# Substitutions in a minibinder against uridine kinase

Target, uridine kinase: MSGLSDNRRVLVESVAEEFLHNSRRGRRLVAVEGASDAPAARFADDLATILGERGQHAVRVSLGDVDEATLRRDTIEPFRAGTLPGADEDAVLVVDGRRLLNDAVRGVWHFTVWTLAGDDLPHSGVNVDVDVTDEDSPKRYFYDLCKLPPSFGERRPAAS

Starting binder: MDEMRRILAELAKAKSEEDLFYLIQIQLAKVRWYVYLLREEGGSREDIEELRRQLEEFLRNVFRIFRDRLSRRTIERIREEAEEIFED

Structure prediction before any mutation:
């Protein structure tokens, strides 16, 4: 089993659960971006894998730095039209890349993740910020409007 | 340093009503998830009420600051969605 420690799996499962809580059906679009490309791509890979384990049809696309027109023409529009490979009627598109979260395009995503490490800055305009400084034990970074209880970020779903 | 002030500053950068509404919706979705988790994990009623107070304070600031950029219909929709978070 490559890539997923127990702690990383728990975090990625928590993120997938949050996404599914808000977006259960239809062709749904998920963006993963970060201060560095490689951690974001690895997180998107793991998220797509976990979504697949939870019965979703995950379509995984890894982009580099593509402009808005290319993103829309080659990825978003084909996915919405069902012509992108794997784009079944309840599929989930999981994309990593650059310039996915600017104001021109961010409205297309049903769910967004920002990865950060070390001194990287969080992103206030995403659903989830994930601190991947320790990739085997990533943590939610709470860049939120609210002061949360101290233990909130450490909670796990009950086993039973 | 004030997390709310930073978030409001980011909202101010939105260039359209649609984009501003999208960013507000992100904050609503986060609170909805936190309320769900607290209820699932047996969190206290006080913790949930604190989230309610903080969301209400956030929305008061959003409506005060961005009144000229949000239509009445959009404001009513935001309020309705916020109230639904704490139902059930």
């Amino acid at each position: 089993m490559s890539g997923l420690s127990d702690n990383r799996r728990v975090l990625v499962e928590s993120v997938a659960e949050e996404f599914l809580h808000n977006s259960r059906r239809g062709r749904r679009l998920v963006a993963v971006e970060g201060a560095s490309d490689a951690p974001a791509a690895r997180f998107a890979d793991d998220l797509a894998t976990i979504l697949g384990e939870r019965g979703q049809h995950a379509v995984r696309v890894s982009l580099g730095d593509v402009d808005e027109a290319t993103l829309r023409r080659d990825t978003i529009e084909p996915f919405r039209a069902g012509t992108l490979p794997g784009a079944d009627e309840d599929a989930v598109l999981v994309v990593d890349g650059r310039r996915l979260l600017n104001d021109a395009v961010r409205g297309v995503w049903h769910f967004t993740v920002w990865t950060l490490a070390g001194d990287d800055l969080p992103h206030s305009g995403v659903n989830v910020d994930v601190d991947v400084t320790d990739e085997d034990s990533p943590k939610r970074y709470f860049y939120d409007l609210c002061k949360l209880p101290p233990s909130f970020g450490e909670r796990r779903p009950a086993a039973s | 340093m004030d997390e709310m002030r930073r978030i409001l500053a980011e909202l101010a950068k939105a260039k359209s009503e649609e984009d501003l509404f999208y960013l507000i919706q992100i904050q609503l979705a986060k609170v909805r998830w936190y309320v769900y988790l607290l209820r699932e994990e047996g969190g206290s009623r006080e913790d949930i009420e604190e989230l309610r107070r903080q969301l209400e304070e956030f929305l008061r600031n959003v409506f005060r600051i961005f009144r000229d950029r949000l239509s009445r219909r959009t404001i009513e929709r935001i309020r309705e969605e916020a109230e639904e978070i704490f139902e059930d």

All structures and binding outcomes here were predicted by computation, and none was measured.

## L23Y and K30N

The predicted grip of the L23Y/K30N mutant on the target loosened greatly. In the binder's second helix, Leu23 had rested against target Arg106, while Lys30 had hydrogen-bonded to the target backbone at Val126 and Tyr143. Asparagine may have been too short to reach that backbone, but the mutant could not be placed reliably.

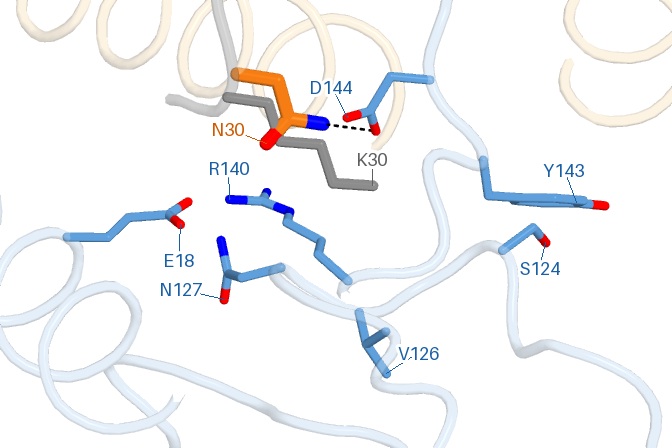
K30N near target Val126 and Tyr143, with the old side chain gray, the new one orange and target residues blue. Throughout, dashed lines are the polar contacts of just the one model drawn; the text counts only contacts that most of the models share.

## M4R, R6K and E10D

M4R, R6K and E10D together yielded a much tighter predicted binder. In the first helix, Arg4 reached target Leu145, where methionine had made no lasting contact, although it also approached the like-charged target Lys147. Lys6 stayed against target Tyr143, and the shorter Asp10 added a hydrogen bond to target Ser124. Either new contact may have helped. This mutant became the parent sequence.

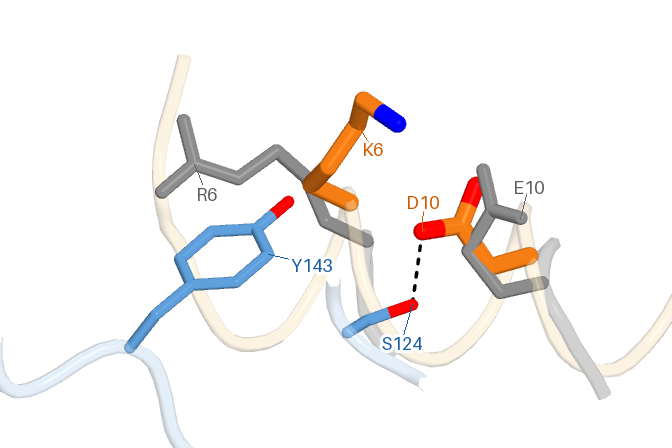
E10D and R6K with target Ser124 and Tyr143.

## K30Y and L38W

Against the target, the K30Y/L38W form was predicted to perform far worse than the parent sequence. Binder Lys30 had bonded to the backbone of target Tyr143, and binder Leu38 had touched target Phe152. Two bulky rings may have crowded these sites, though no dependable complex emerged to show it.

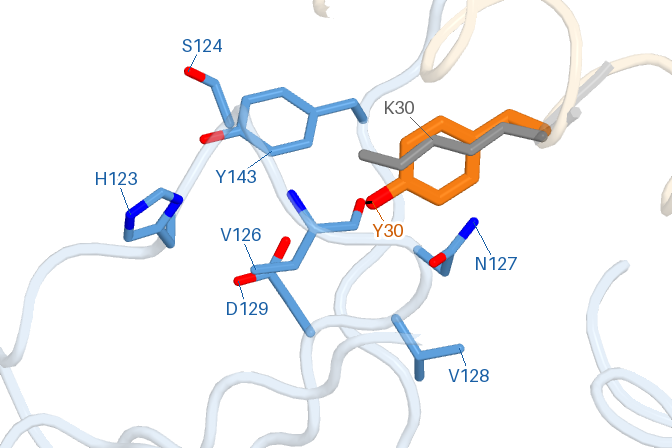
K30Y beside target Val126, Asn127 and Tyr143.

## D10E, E18D and Q54R

The modelled grip of the D10E/E18D/Q54R mutant loosened sharply, and its placement was uncertain. Binder Asp10 had hydrogen-bonded to target Ser124, and Gln54, in the third helix, to the backbone of target Lys147. Disturbing these bonds seemed a likelier cause than changing binder Glu18, which had no regular target partner.

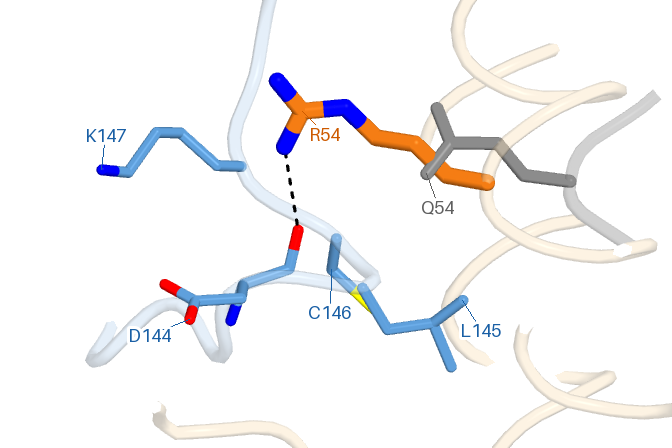
Q54R beside target Cys146 and Lys147.

## L23M, R32K and Y34Q

L23M, R32K and Y34Q yielded a much looser predicted binder. Binder Met23 still met target Arg106, and binder Lys32 lay against target His21. Gln34 preserved the binder's hydrogen bond to target Asp144 but lost the tyrosine's contact with target Phe142, suggesting that packing mattered alongside polar bonding.

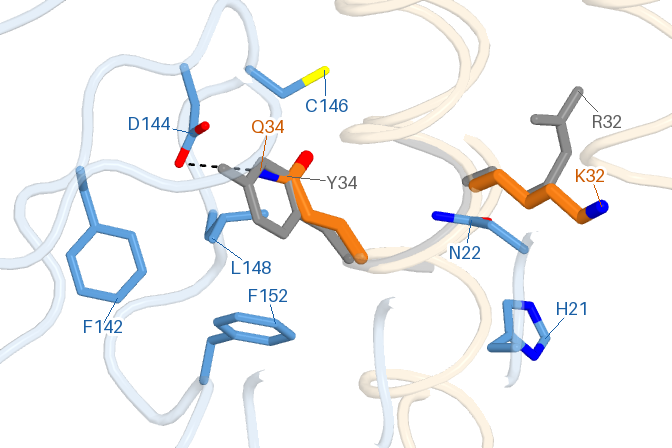
Y34Q and R32K with target His21, Phe142 and Asp144.

## I7L and Q54R

The I7L/Q54R form performed far worse than the parent sequence in the prediction. Binder residue 7 shifted from target Asp144 and Leu145 to Tyr143. Binder Arg54 formed a salt bridge with target Asp144 but gave up glutamine's contacts with target Cys146 and Lys147. The new charge pair apparently could not offset the losses.

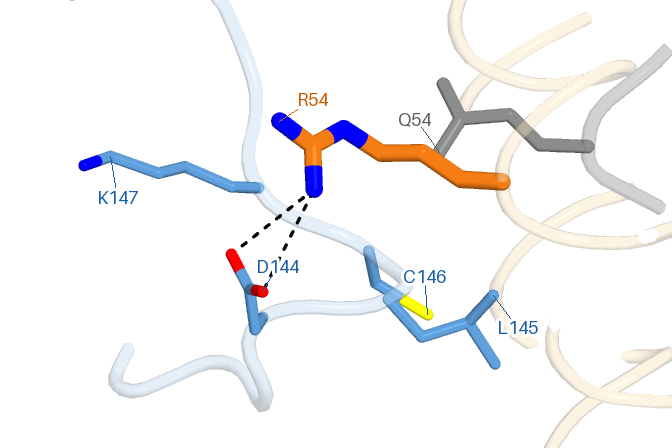
Q54R with target Asp144, Cys146 and Lys147.

## L23H and L37Q

The computed grip of the L23H/L37Q mutant weakened greatly. Binder His23 added a hydrogen bond to target Arg106, and binder Gln37 remained against target Phe152, so the contacts did not explain the decline. Burying polar groups in place of leucines may have been costly.

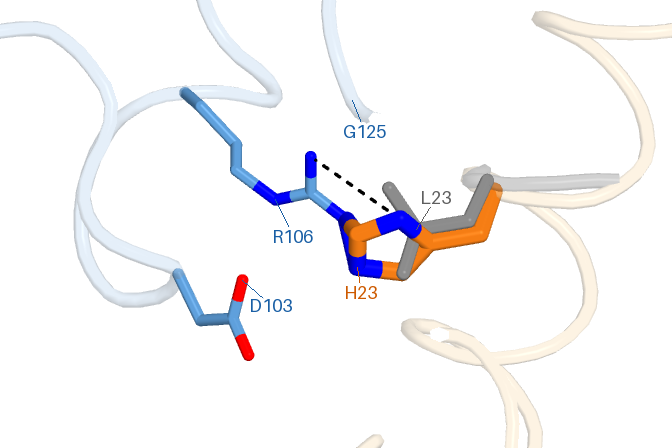
L23H near target Asp103 and Arg106.

## W33V and L55I

W33V and L55I produced a far looser predicted binder, with no trustworthy bound arrangement. Binder Trp33 had spanned Glu17, Glu18 and His21 on a target helix, a surface probably too broad for valine. The change at binder Leu55, which had touched target Leu145, may also have contributed.

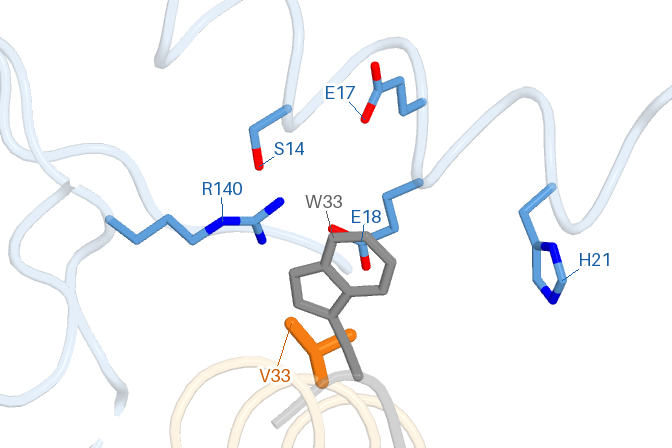
W33V with target Glu17, Glu18 and His21.

## R4H and K30Y

The R4H/K30Y form was predicted to fare much worse than the parent sequence. Binder Arg4 had contacted target Leu145, and binder Lys30 target Asn127 and Tyr143. Tyrosine at position 30 again came with an unresolved binding mode, now alongside a different substitution, which cast suspicion on the loss of lysine.

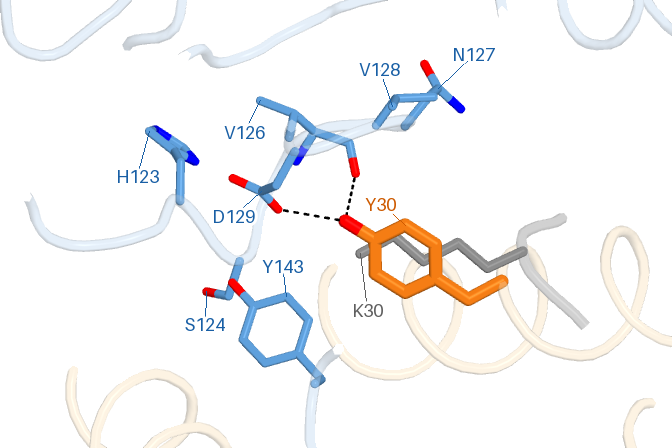
K30Y among target Ser124, Asn127 and Tyr143.

## E3D and E40K

The predicted grip of the E3D/E40K mutant tightened. Binder Asp3 kept the contact with target Tyr143. Binder Glu40 had lacked a stable partner, whereas lysine formed a salt bridge with target Glu17. Matching that acidic residue plausibly helped, although neither substitution was tested alone. Both were carried into the parent sequence.

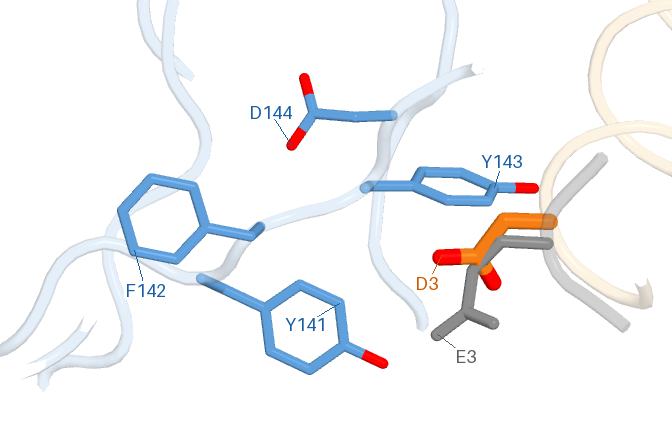
E3D beside target Tyr143 and Asp144.

## M1S and Y34R

M1S and Y34R yielded a tighter predicted binder. Ser1, at the binder's tip, only grazed target Lys147. Binder Arg34 turned tyrosine's hydrogen bond with target Asp144 into a salt bridge and still lay against target Phe142, Leu148 and Phe152. This pairing of charge and packing may have outweighed losing a hydrogen bond to target Arg140, now a like-charged neighbor. The mutant became the parent sequence.

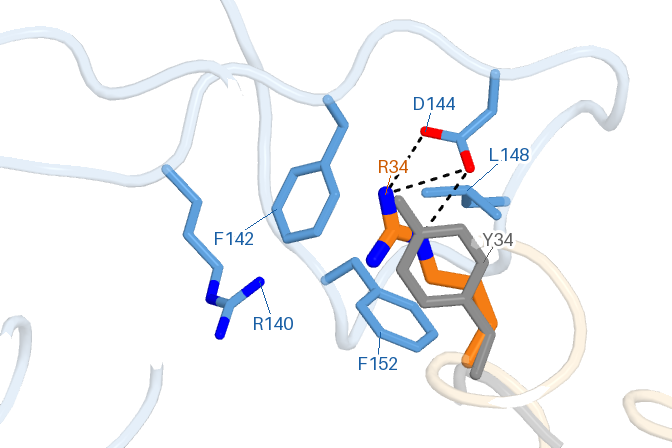
Y34R among target Arg140, Phe142 and Asp144.

## K6E and K30L

The K6E/K30L form performed far worse than the parent sequence in the model and could not be positioned with confidence. Both binder lysines had donated hydrogen bonds to the target backbone, Lys6 at Ala159 and Lys30 at Ser124 and Tyr143. Neither new side chain could do so, a likely reason for the decline.

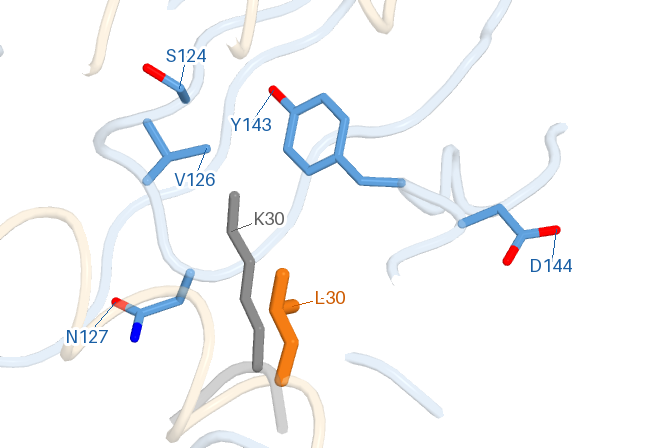
K30L near target Ser124 and Tyr143.

## D3N and F58Y

The expected grip of the D3N/F58Y mutant slackened greatly. Neutral Asn3 traded the binder's salt bridge with target Arg155 for a hydrogen bond to the backbone of target Asp144. Binder Tyr58 still touched target Leu145. The lost charge, or a hydroxyl near that nonpolar residue, could have been responsible.

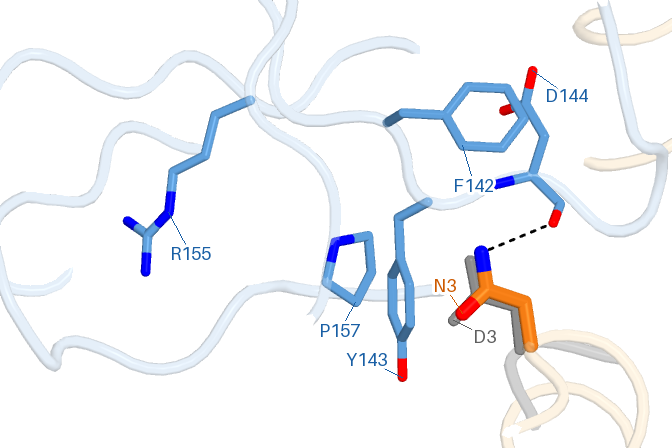
D3N with target Tyr143, Asp144 and Arg155.

## D19F, R34K and L38Q

D19F, R34K and L38Q gave a much looser predicted binder. Binder Phe19 forfeited the salt bridge to target Arg106. Binder Lys34 still paired with target Asp144 but missed Phe142, and binder Gln38 lost target Pro149. With losses at every changed site, none could be singled out.

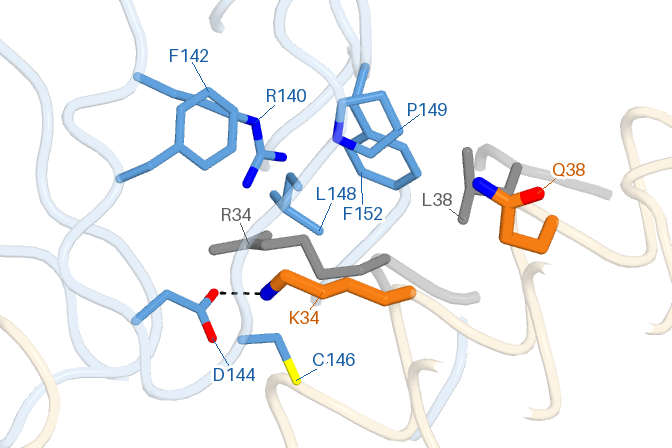
R34K and L38Q with target Phe142, Asp144 and Pro149.

## Y22N and R32Q

The Y22N/R32Q form was computed to perform far below the parent sequence. Binder Tyr22 had covered target Arg106 and Gly107 and bonded to the former's backbone, whereas asparagine scarcely reached the glycine. Binder Gln32 only brushed target His21, where arginine had rested. Both replacements seemed too short.

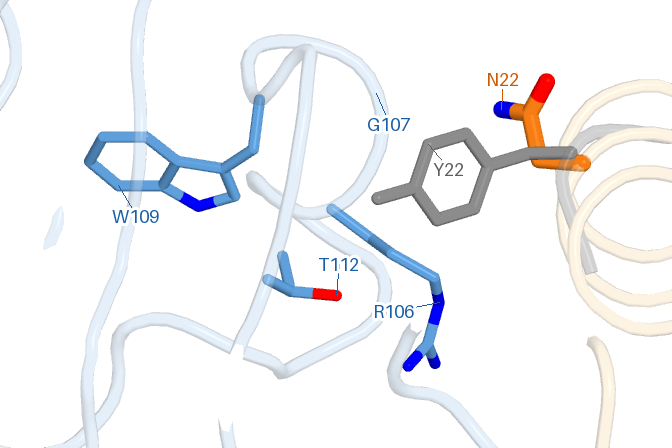
Y22N beside target Arg106 and Gly107.

## R34K and L37F

The predicted grip of the R34K/L37F mutant loosened. Binder Lys34 kept the salt bridge to target Asp144 but left target Phe152, while binder Phe37 retained that ring and added target Leu148. These modest exchanges offered no clear explanation.

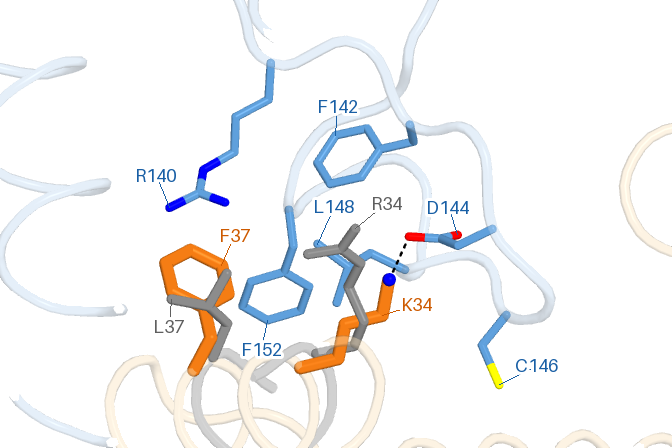
R34K and L37F with target Asp144, Leu148 and Phe152.

## Y22M, V31M and R32K

Y22M, V31M and R32K yielded a far weaker binder in the prediction. Binder Met22 retained its packing but lacked tyrosine's hydrogen bond to the backbone of target Arg106, and binder Lys32 lost target His21. An added contact between binder Met31 and target Cys146 apparently did not compensate.

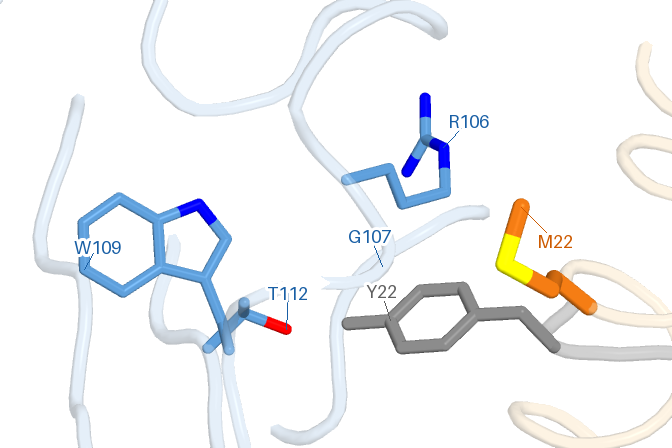
Y22M near target Arg106 and Gly107.

## I7L, W33R and R34Y

The I7L/W33R/R34Y form was predicted to perform far worse than the parent sequence, and no reliable complex was found. Tyrosine had served at binder position 34 before, so suspicion fell on removing the tryptophan from target Glu17, Glu18 and His21, or on reshaping binder Ile7 beside target Leu145.

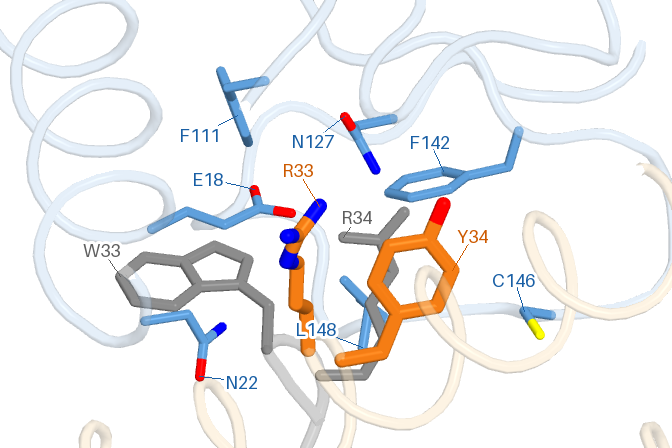
W33R and R34Y with target Glu18, Phe142 and Leu148.

## What the predictions favored

The best design carried M1S, E3D, M4R, R6K, E10D, Y34R and E40K. Its interface was modelled confidently, and its predicted binding far surpassed that of the starting binder.

Final binder: SDDRRKILADLAKAKSEEDLFYLIQIQLAKVRWRVYLLRKEGGSREDIEELRRQLEEFLRNVFRIFRDRLSRRTIERIREEAEEIFED

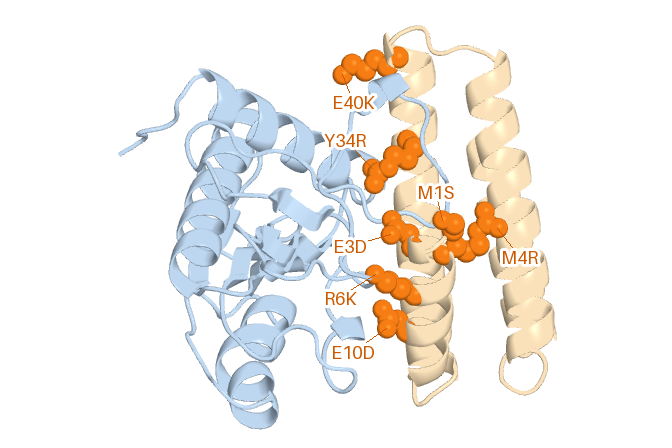
The final complex, with the target pale blue, the binder pale orange and side chains changed from the start as orange spheres.

Because substitutions always came in groups, individual preferences remained inferences. The binder's second helix carried most of the interface. There the predictions favored Lys30 and Tyr22 as hydrogen-bond donors to the target backbone, a broad ring at Trp33, and Arg34, which combined packing with a salt bridge to target Asp144. They also favored complementary charges, with binder Asp3, Asp19 and Lys40 facing target Arg155, Arg106 and Glu17, respectively. Binder Asp10 and Gln54 supplied further hydrogen bonds, while its nonpolar Ile7, Leu37, Leu38 and Phe58 covered target Leu145 and Phe152.

The predictions argued most consistently against replacing binder Lys30 or Trp33, since no mutant that did so gave a reliable complex. They also disfavored mutants with smaller residues at position 22, lysine or glutamine at 34, arginine at 54, or polar groups in place of the interface leucines.